# Exploring side-chain replacements in a minibinder for YbeY

The target is endoribonuclease YbeY from Alphaproteobacteria.

Target sequence: MEIDVLVEDDGWSALPDAAEIAIAAARAALASLGDEVPEGAEMSITLTDDARIRVLNREWRDKDKPTNVLSFPAAELPEGVVPQPLGDVIVARETVFSEALAEDKTPAHHLAHLVVHGTLHLMGFDHEDDDEAEEMEAAERQILAGLGIDDPYALPAEG

Starting binder sequence: SKEEEMKLFIALRMLVRKFGLLSKEEKEFLKEKVKEAGGDVEEFEEIYKKAVEYEKEVKKLQQ

Folding the sequences together gives this model.
Amino acid sequence: MEIDVLVEDDGWSALPDAAEIAIAAARAALASLGDEVPEGAEMSITLTDDARIRVLNREWRDKDKPTNVLSFPAAELPEGVVPQPLGDVIVARETVFSEALAEDKTPAHHLAHLVVHGTLHLMGFDHEDDDEAEEMEAAERQILAGLGIDDPYALPAEG
Amino acid sequence: SKEEEMKLFIALRMLVRKFGLLSKEEKEFLKEKVKEAGGDVEEFEEIYKKAVEYEKEVKKLQQ
Repeated sequence: MEIDVLVEDDGWSALPDAAEIAIAAARAALASLGDEVPEGAEMSITLTDDARIRVLNREWRDKDKPTNVLSFPAAELPEGVVPQPLGDVIVARETVFSEALAEDKTPAHHLAHLVVHGTLHLMGFDHEDDDEAEEMEAAERQILAGLGIDDPYALPAEG
Repeated sequence: SKEEEMKLFIALRMLVRKFGLLSKEEKEFLKEKVKEAGGDVEEFEEIYKKAVEYEKEVKKLQQ
């Protein structure tokens, strides 16, 4: 299992451990899927900015605006080929940091959540209806709990 | 389709990052797989060139 991280934007120095956090999150998500992960599987994580993710959104998704995370599944290669590319998870710095602040989370925890979310998308999870969303959120909660990260979907504590 | 082209781009980008330029034999093998999946083999070379160019830009940012 190989997880490669590319840092495209110097602003990620505001979170010095971002690459390590992203690797740990993706590894935890893939480990949770067990035998569903092909032998020799690889994925990459790109830590970028709003401007670059906007370009990718426009080029491949026909949208011209930034987003927090994009998942780009790779084409399947024949069994036995190494590596088996799963795809790329692309995360925008400015949006991650602003969302973490707005949701009263650390950037580290929010980054980990977005990487888990994107990795599950590469493996075929979706959230187009309520049942799919509940399945994906349950998987995310379990994976993040294993990393010591509080449930991102929990309601604020009462009292 | 555009989604299939995107998936091919991502796969080729990851292969180029790991192995560098692909041989003629490796490209022909992948073209056959694209064809079996119903993709557009004519666009393979264009998408491959984009993948190579993307990885060149990545290396500049890392240096």

All structures and binding outcomes here are computed predictions, not laboratory measurements.

## Candidate 1: I10->L

The first replacement turns I10, in the binder's first helix, into leucine. The starting design cannot be placed reliably on the target, so I10 has no contacts to describe.

The change is expected to hurt, and the starting design remains the incumbent, the best design so far. Placement is still uncertain with leucine, leaving no structural explanation for the decline.

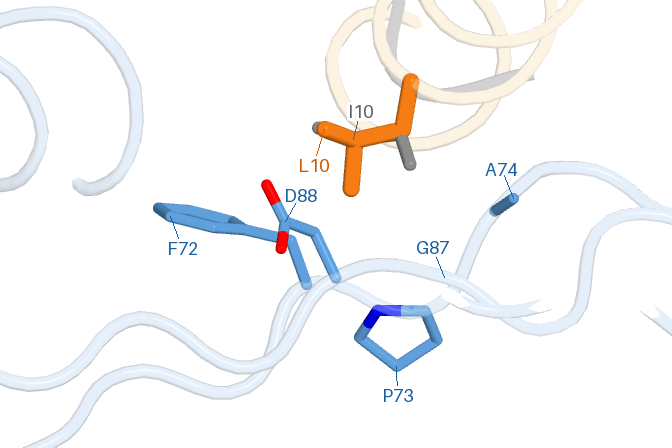
Binder replacement I10->L, with the old side chain in gray, the new one in orange, and target residues including F72, P73 and D88 in blue. Only one of the repeated predictions is pictured each time, with dashes for its possible hydrogen bonds; the text goes by what most predictions agree on, which may be fewer bonds.

## Candidate 2: I10->W

The same binder isoleucine, with no dependable contacts, now becomes tryptophan.

This is expected to help greatly, and the candidate becomes the incumbent. The binder takes up a defined position, with W10 against target L56, F72, D88 and I90. The broad indole ring probably spans this largely hydrophobic patch, providing an anchor that the smaller isoleucine and leucine cannot.

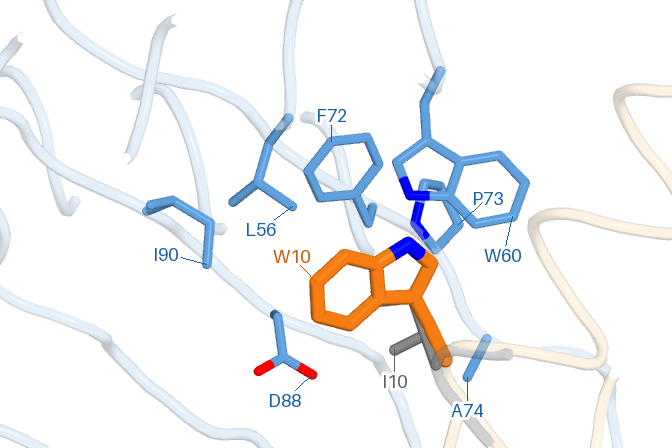
Binder replacement I10->W among target residues including L56, F72, D88 and I90.

## Candidate 3: K7->R

Arginine replaces K7 in the binder's first helix. The lysine lies along target P73, A74 and A75, and its backbone forms a hydrogen bond with the backbone of A75.

Little difference is expected, so the incumbent keeps K7. Arginine makes the same contacts, plausibly because either long side chain can follow this loop and the hydrogen bond uses only main-chain atoms.

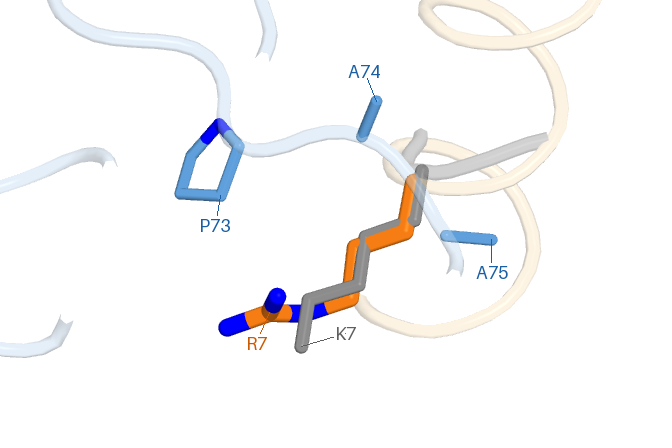
Binder replacement K7->R beside target P73, A74 and A75.

## Candidate 4: R17->V

Binder R17, in the first helix, forms a salt bridge with target D4 and rests against target L6. Here it becomes valine.

The replacement is expected to hurt badly and is dropped. Valine finds no lasting partner. Binder R13 also loses its hydrogen bond to target S44 and binder K18 leaves target P83, although binder Y54 settles against target L56. A short, neutral side chain apparently cannot stand in for a long, positive one that reaches the target's aspartate.

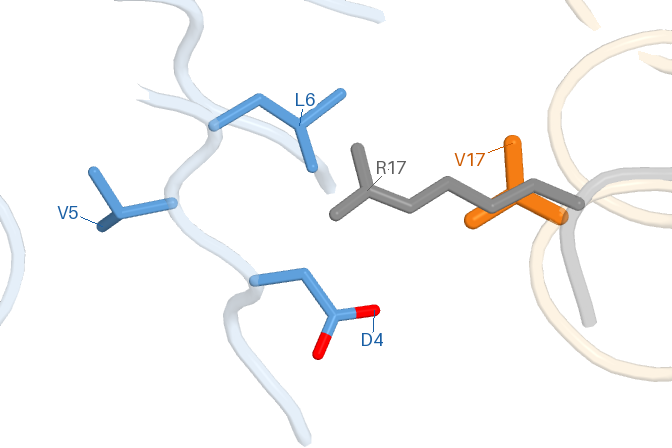
Binder replacement R17->V near target D4, V5 and L6.

## Candidate 5: F9->Y

Tyrosine adds a hydroxyl group to binder F9, a first-helix residue that leans on target W60.

Small as it is, the change is expected to hurt severely, and F9 stays. Tyrosine still meets W60, but the hydrogen bond from binder R13 to target S44 and the salt bridge from binder R17 to target D4 disappear. Accommodating the hydroxyl may shift the helix enough to disturb polar contacts farther along it.

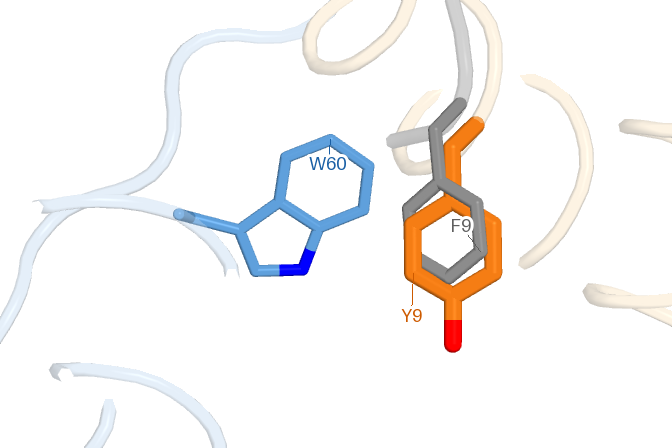
Binder replacement F9->Y next to target W60.

## Candidate 6: W10->F

Binder W10, which sits against target L56, F72, D88 and I90, is exchanged for phenylalanine.

This is expected to hurt, so the incumbent stands. F10 touches target W60, F72 and D88 but misses L56 and I90. Binder R17 gains links to target S44 and D88, and binder K18 to target D4, while binder M6, R13 and L15 lose contacts with target R61, S44 and P83, respectively. The smaller ring likely fills the patch less completely, and the new polar pairings do not appear to compensate.

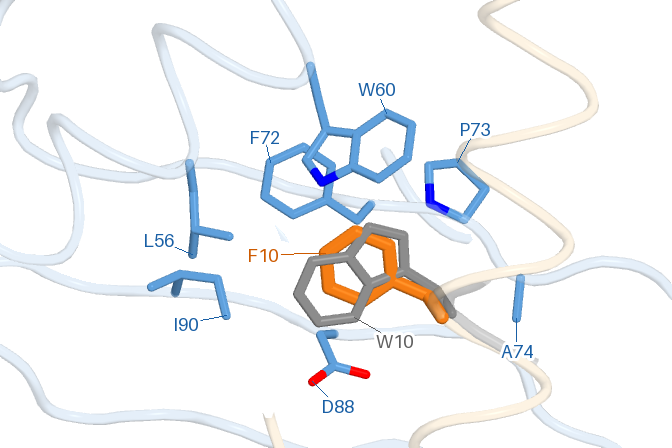
Binder replacement W10->F with target residues including L56, W60, F72 and I90.

## Candidate 7: Y54->D

In the binder's third helix, Y54 only grazes target E8 and L56. Aspartate takes its place.

The replacement is expected to hurt considerably and is discarded. D54 holds no stable contact, binder R17 takes over the hydrogen bond to target S44 from binder R13, and binder L61 parts from target R52. The tyrosine ring may support the arrangement of neighboring residues, a role its faint target contacts would not reveal.

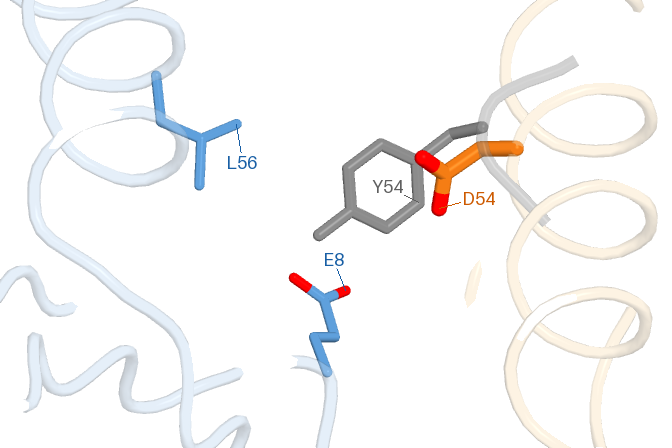
Binder replacement Y54->D near target E8 and L56.

## Candidate 8: Q62->M

Near the end of the binder's third helix, Q62 brushes target L6 and V7. This candidate puts methionine there.

The change is expected to help, and M62 joins W10 in the new incumbent. Methionine makes fuller contact with both L6 and V7. Its flexible, nonpolar side chain probably suits these hydrophobic strand residues better than the polar amide of glutamine does.

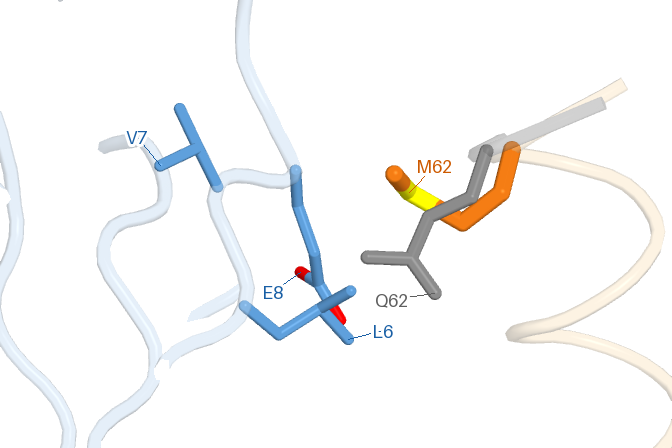
Binder replacement Q62->M alongside target L6, V7 and E8.

## Candidate 9: W10->I

With M62 in place, binder W10 returns to isoleucine. In this incumbent, the tryptophan contacts target L56, W60, F72, D88 and I90.

The reversal is expected to hurt greatly, so W10 is retained. Once again the binder has no reliable position on the target, which suggests that M62 cannot make up for losing the aromatic anchor.

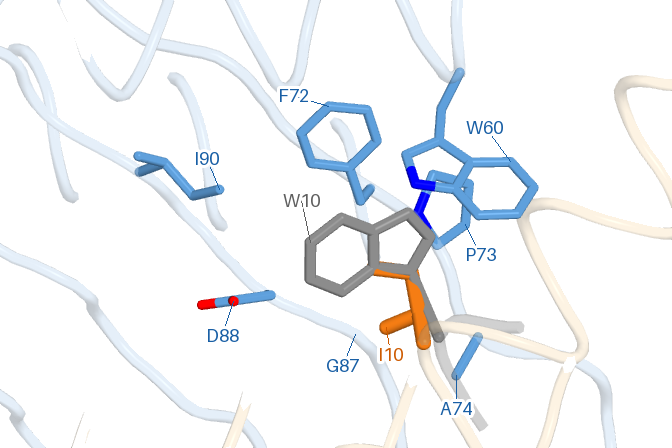
Binder replacement W10->I among target residues including W60, F72, D88 and I90.

## Candidate 10: F29->N

Asparagine replaces F29, which lies in the binder's second helix and makes glancing contact with target V81.

The expected effect is neutral, and the incumbent is unchanged. N29 has no persistent target partner, so the light touch on V81 probably contributes little.

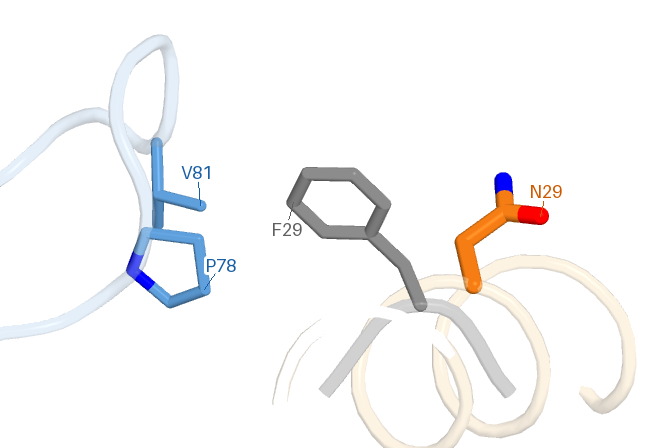
Binder replacement F29->N near target P78 and V81.

## Candidate 11: W10->F

Phenylalanine is tried again at binder position 10, now alongside M62. The outgoing tryptophan meets target L56, W60, F72, D88 and I90.

As before, it is expected to hurt and is not kept. F10 retains W60, F72 and D88, while binder R17 and L61 pick up contacts with target L6 and E8, respectively. Both phenylalanine candidates lack the reach to L56 and I90, supporting the idea that ring size matters here.

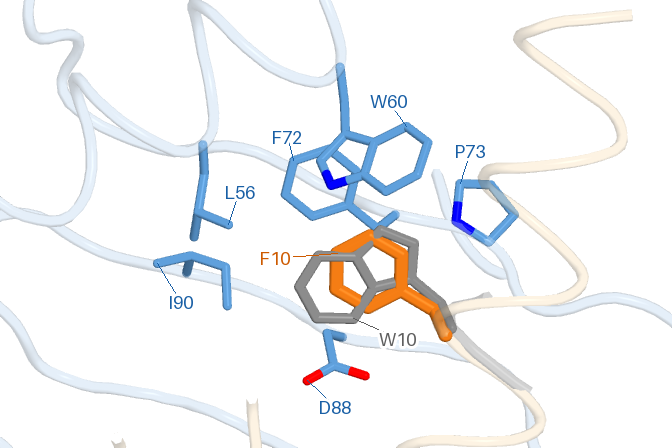
Binder replacement W10->F beside target residues including L56, F72, D88 and I90.

## Candidate 12: K18->F

Binder K18, in the first helix, forms salt bridges with target E2 and E42 and lies against target P83. It is changed to phenylalanine.

This replacement is expected to hurt sharply, and the incumbent keeps its lysine. F18 presses against target E2, D4 and E42, all of them acidic. The likely cost comes from removing favorable charge pairs and setting a nonpolar ring beside carboxylates that prefer water or a positive partner.

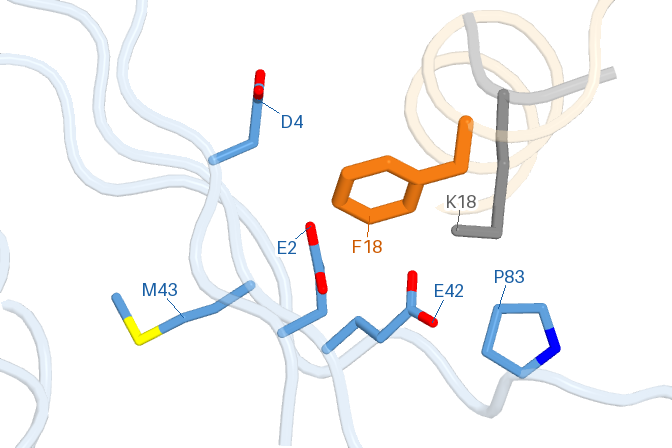
Binder replacement K18->F with target E2, D4, E42, M43 and P83.

## Candidate 13: K33->R

In the binder's second helix, K33 rests on target P78. Arginine is substituted for it.

The swap is expected neither to help nor to hurt, and K33 remains. Arginine preserves the P78 contact, suggesting that either long side chain serves. Binder W10 loses touch with target I90, without an evident penalty.

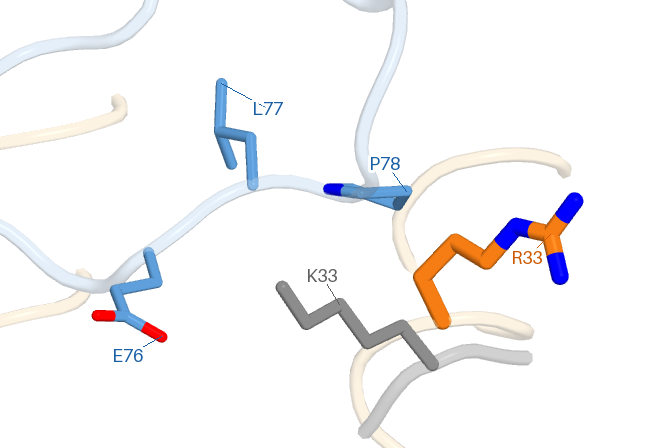
Binder replacement K33->R next to target E76, L77 and P78.

## Candidate 14: F29->I

Binder F29, just within reach of target V81, now becomes isoleucine.

Predicted binding is essentially unchanged, so the incumbent holds. I29 makes no sustained target contact, and binder W10 again separates from target I90. Since aromatic, polar and branched side chains fare alike, position 29 seems peripheral to the interface.

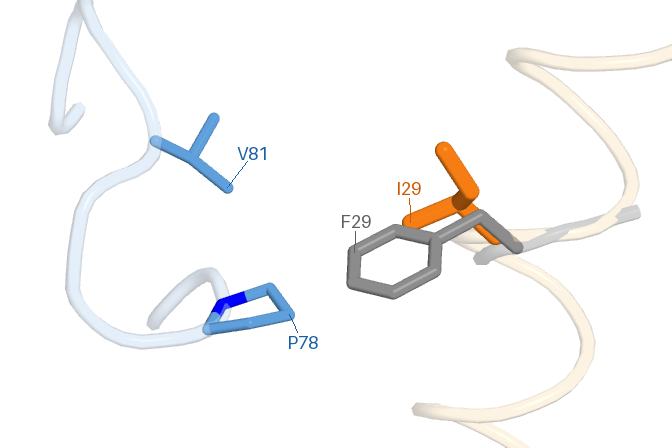
Binder replacement F29->I near target P78 and V81.

## Candidate 15: K59->A

K59, in the binder's third helix, has no consistent contact with the target. This candidate shortens it to alanine.

The replacement is expected to help, giving a new incumbent with W10, A59 and M62. Alanine does not engage the target either, so contacts do not explain the gain. Its strong preference for helices might steady this part of the binder, though that is conjecture.

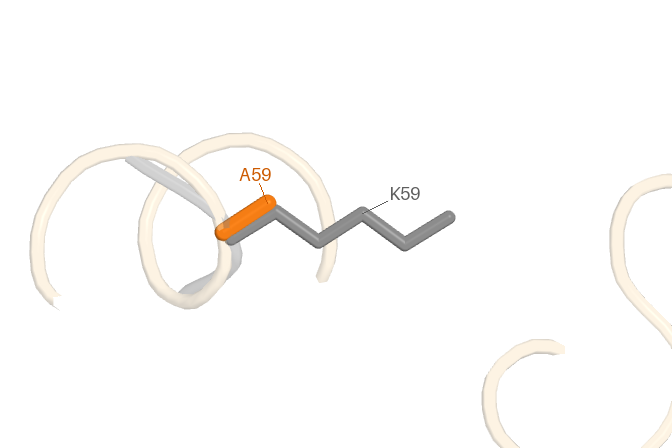
Binder replacement K59->A, with no target residue close enough to be drawn.

## Candidate 16: K7->R

Arginine is revisited at binder position 7, this time with A59 and M62 present. K7 still runs along target P73, A74 and A75, with its backbone hydrogen bond to A75.

No appreciable change is expected, and lysine stays. All these contacts survive, reinforcing the inference that the loop accepts both side chains equally well.

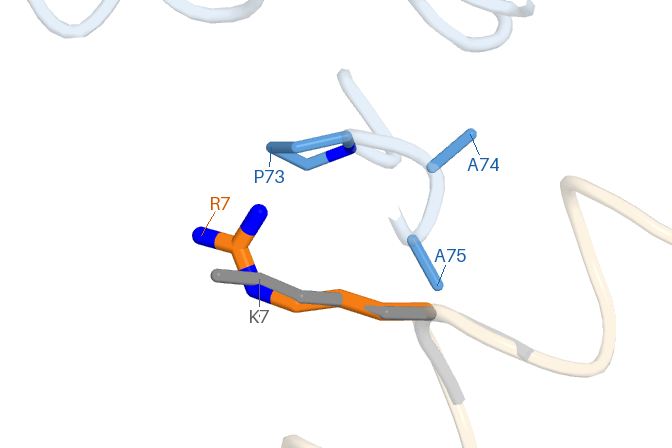
Binder replacement K7->R along target P73, A74 and A75.

## Candidate 17: E26->Q

Glutamine removes the negative charge of binder E26, a second-helix residue without a regular target partner.

The change is expected to leave binding about the same and is not carried forward. Q26 likewise makes no lasting contact, so this charge probably matters little to the interface.

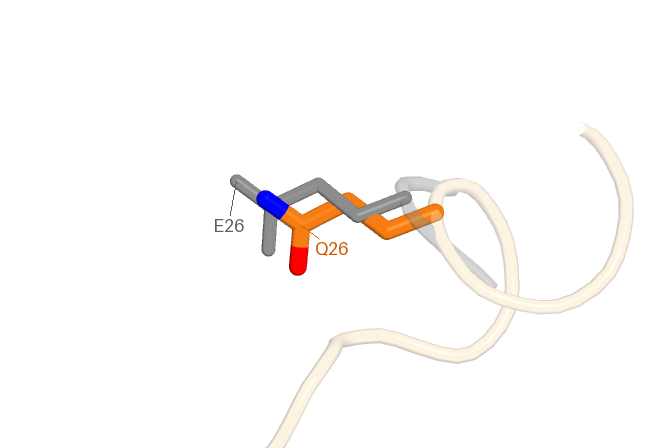
Binder replacement E26->Q, with no target residue near enough to show.

## Candidate 18: Y54->G

Binder Y54, which lightly touches target L56 and I90 in this incumbent, is replaced by glycine.

Removing the side chain is expected to hurt a great deal, and the incumbent stays. G54 has no steady hold on the target. Binder R13 yields its links with target S44 and D88 to binder R17, and binder W10 loses target I90. Glycine and aspartate both lack the ring and are poor helix formers, so lost structural support could account for both results.

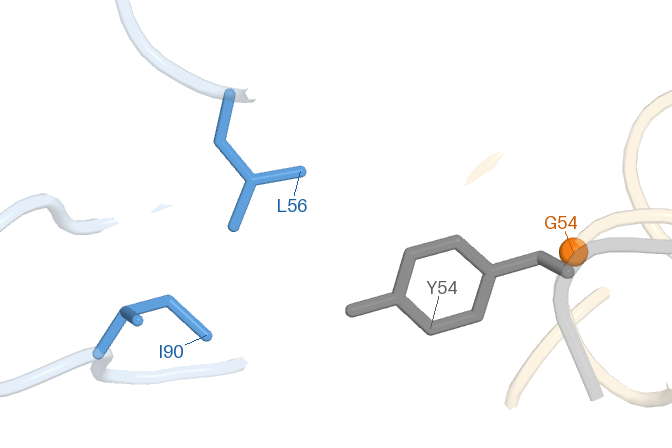
Binder replacement Y54->G near target L56 and I90.

## The design with I10->W, K59->A and Q62->M

The best design overall is candidate 15, whose replacements together are expected to help greatly relative to the start. Its interface is predicted with confidence.

Final binder sequence: SKEEEMKLFWALRMLVRKFGLLSKEEKEFLKEKVKEAGGDVEEFEEIYKKAVEYEKEVAKLMQ

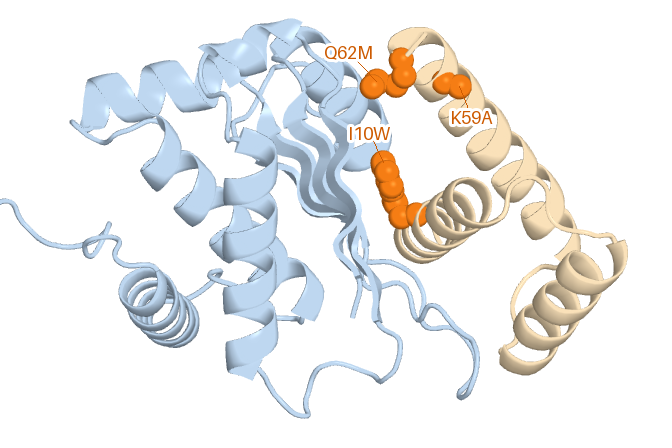
The final complex, with the target in pale blue, the binder in pale orange, and the side chains from I10->W, K59->A and Q62->M as orange spheres.

## What this target wants from a binder

The predictions favor an interface carried by the binder's first helix, with tryptophan at position 10 covering target L56, F72, D88 and I90. Nearby, binder M6 and F9 meet target W60, and either lysine or arginine at position 7 follows the target loop from P73 to A75. Binder M14 contacts target E42, M43 and P85, while binder L15 and F19 meet target P83, although no replacement tests these positions.

Long, positive side chains are favored opposite the target's acidic strands: binder R17 pairs with target D4, and binder K18 with target E2 and E42. Binder R13, never itself replaced, links to target S44 and D88. In the binder's third helix, the predictions prefer tyrosine at 54, alanine at 59, and methionine at 62 against target L6. Binder positions 26, 29 and 33 tolerate the replacements tried.

The predictions argue against a smaller side chain at binder position 10, a hydroxyl on F9, nonpolar residues in place of R17 or K18, and removal of the Y54 ring, however slight its contact with the target appears.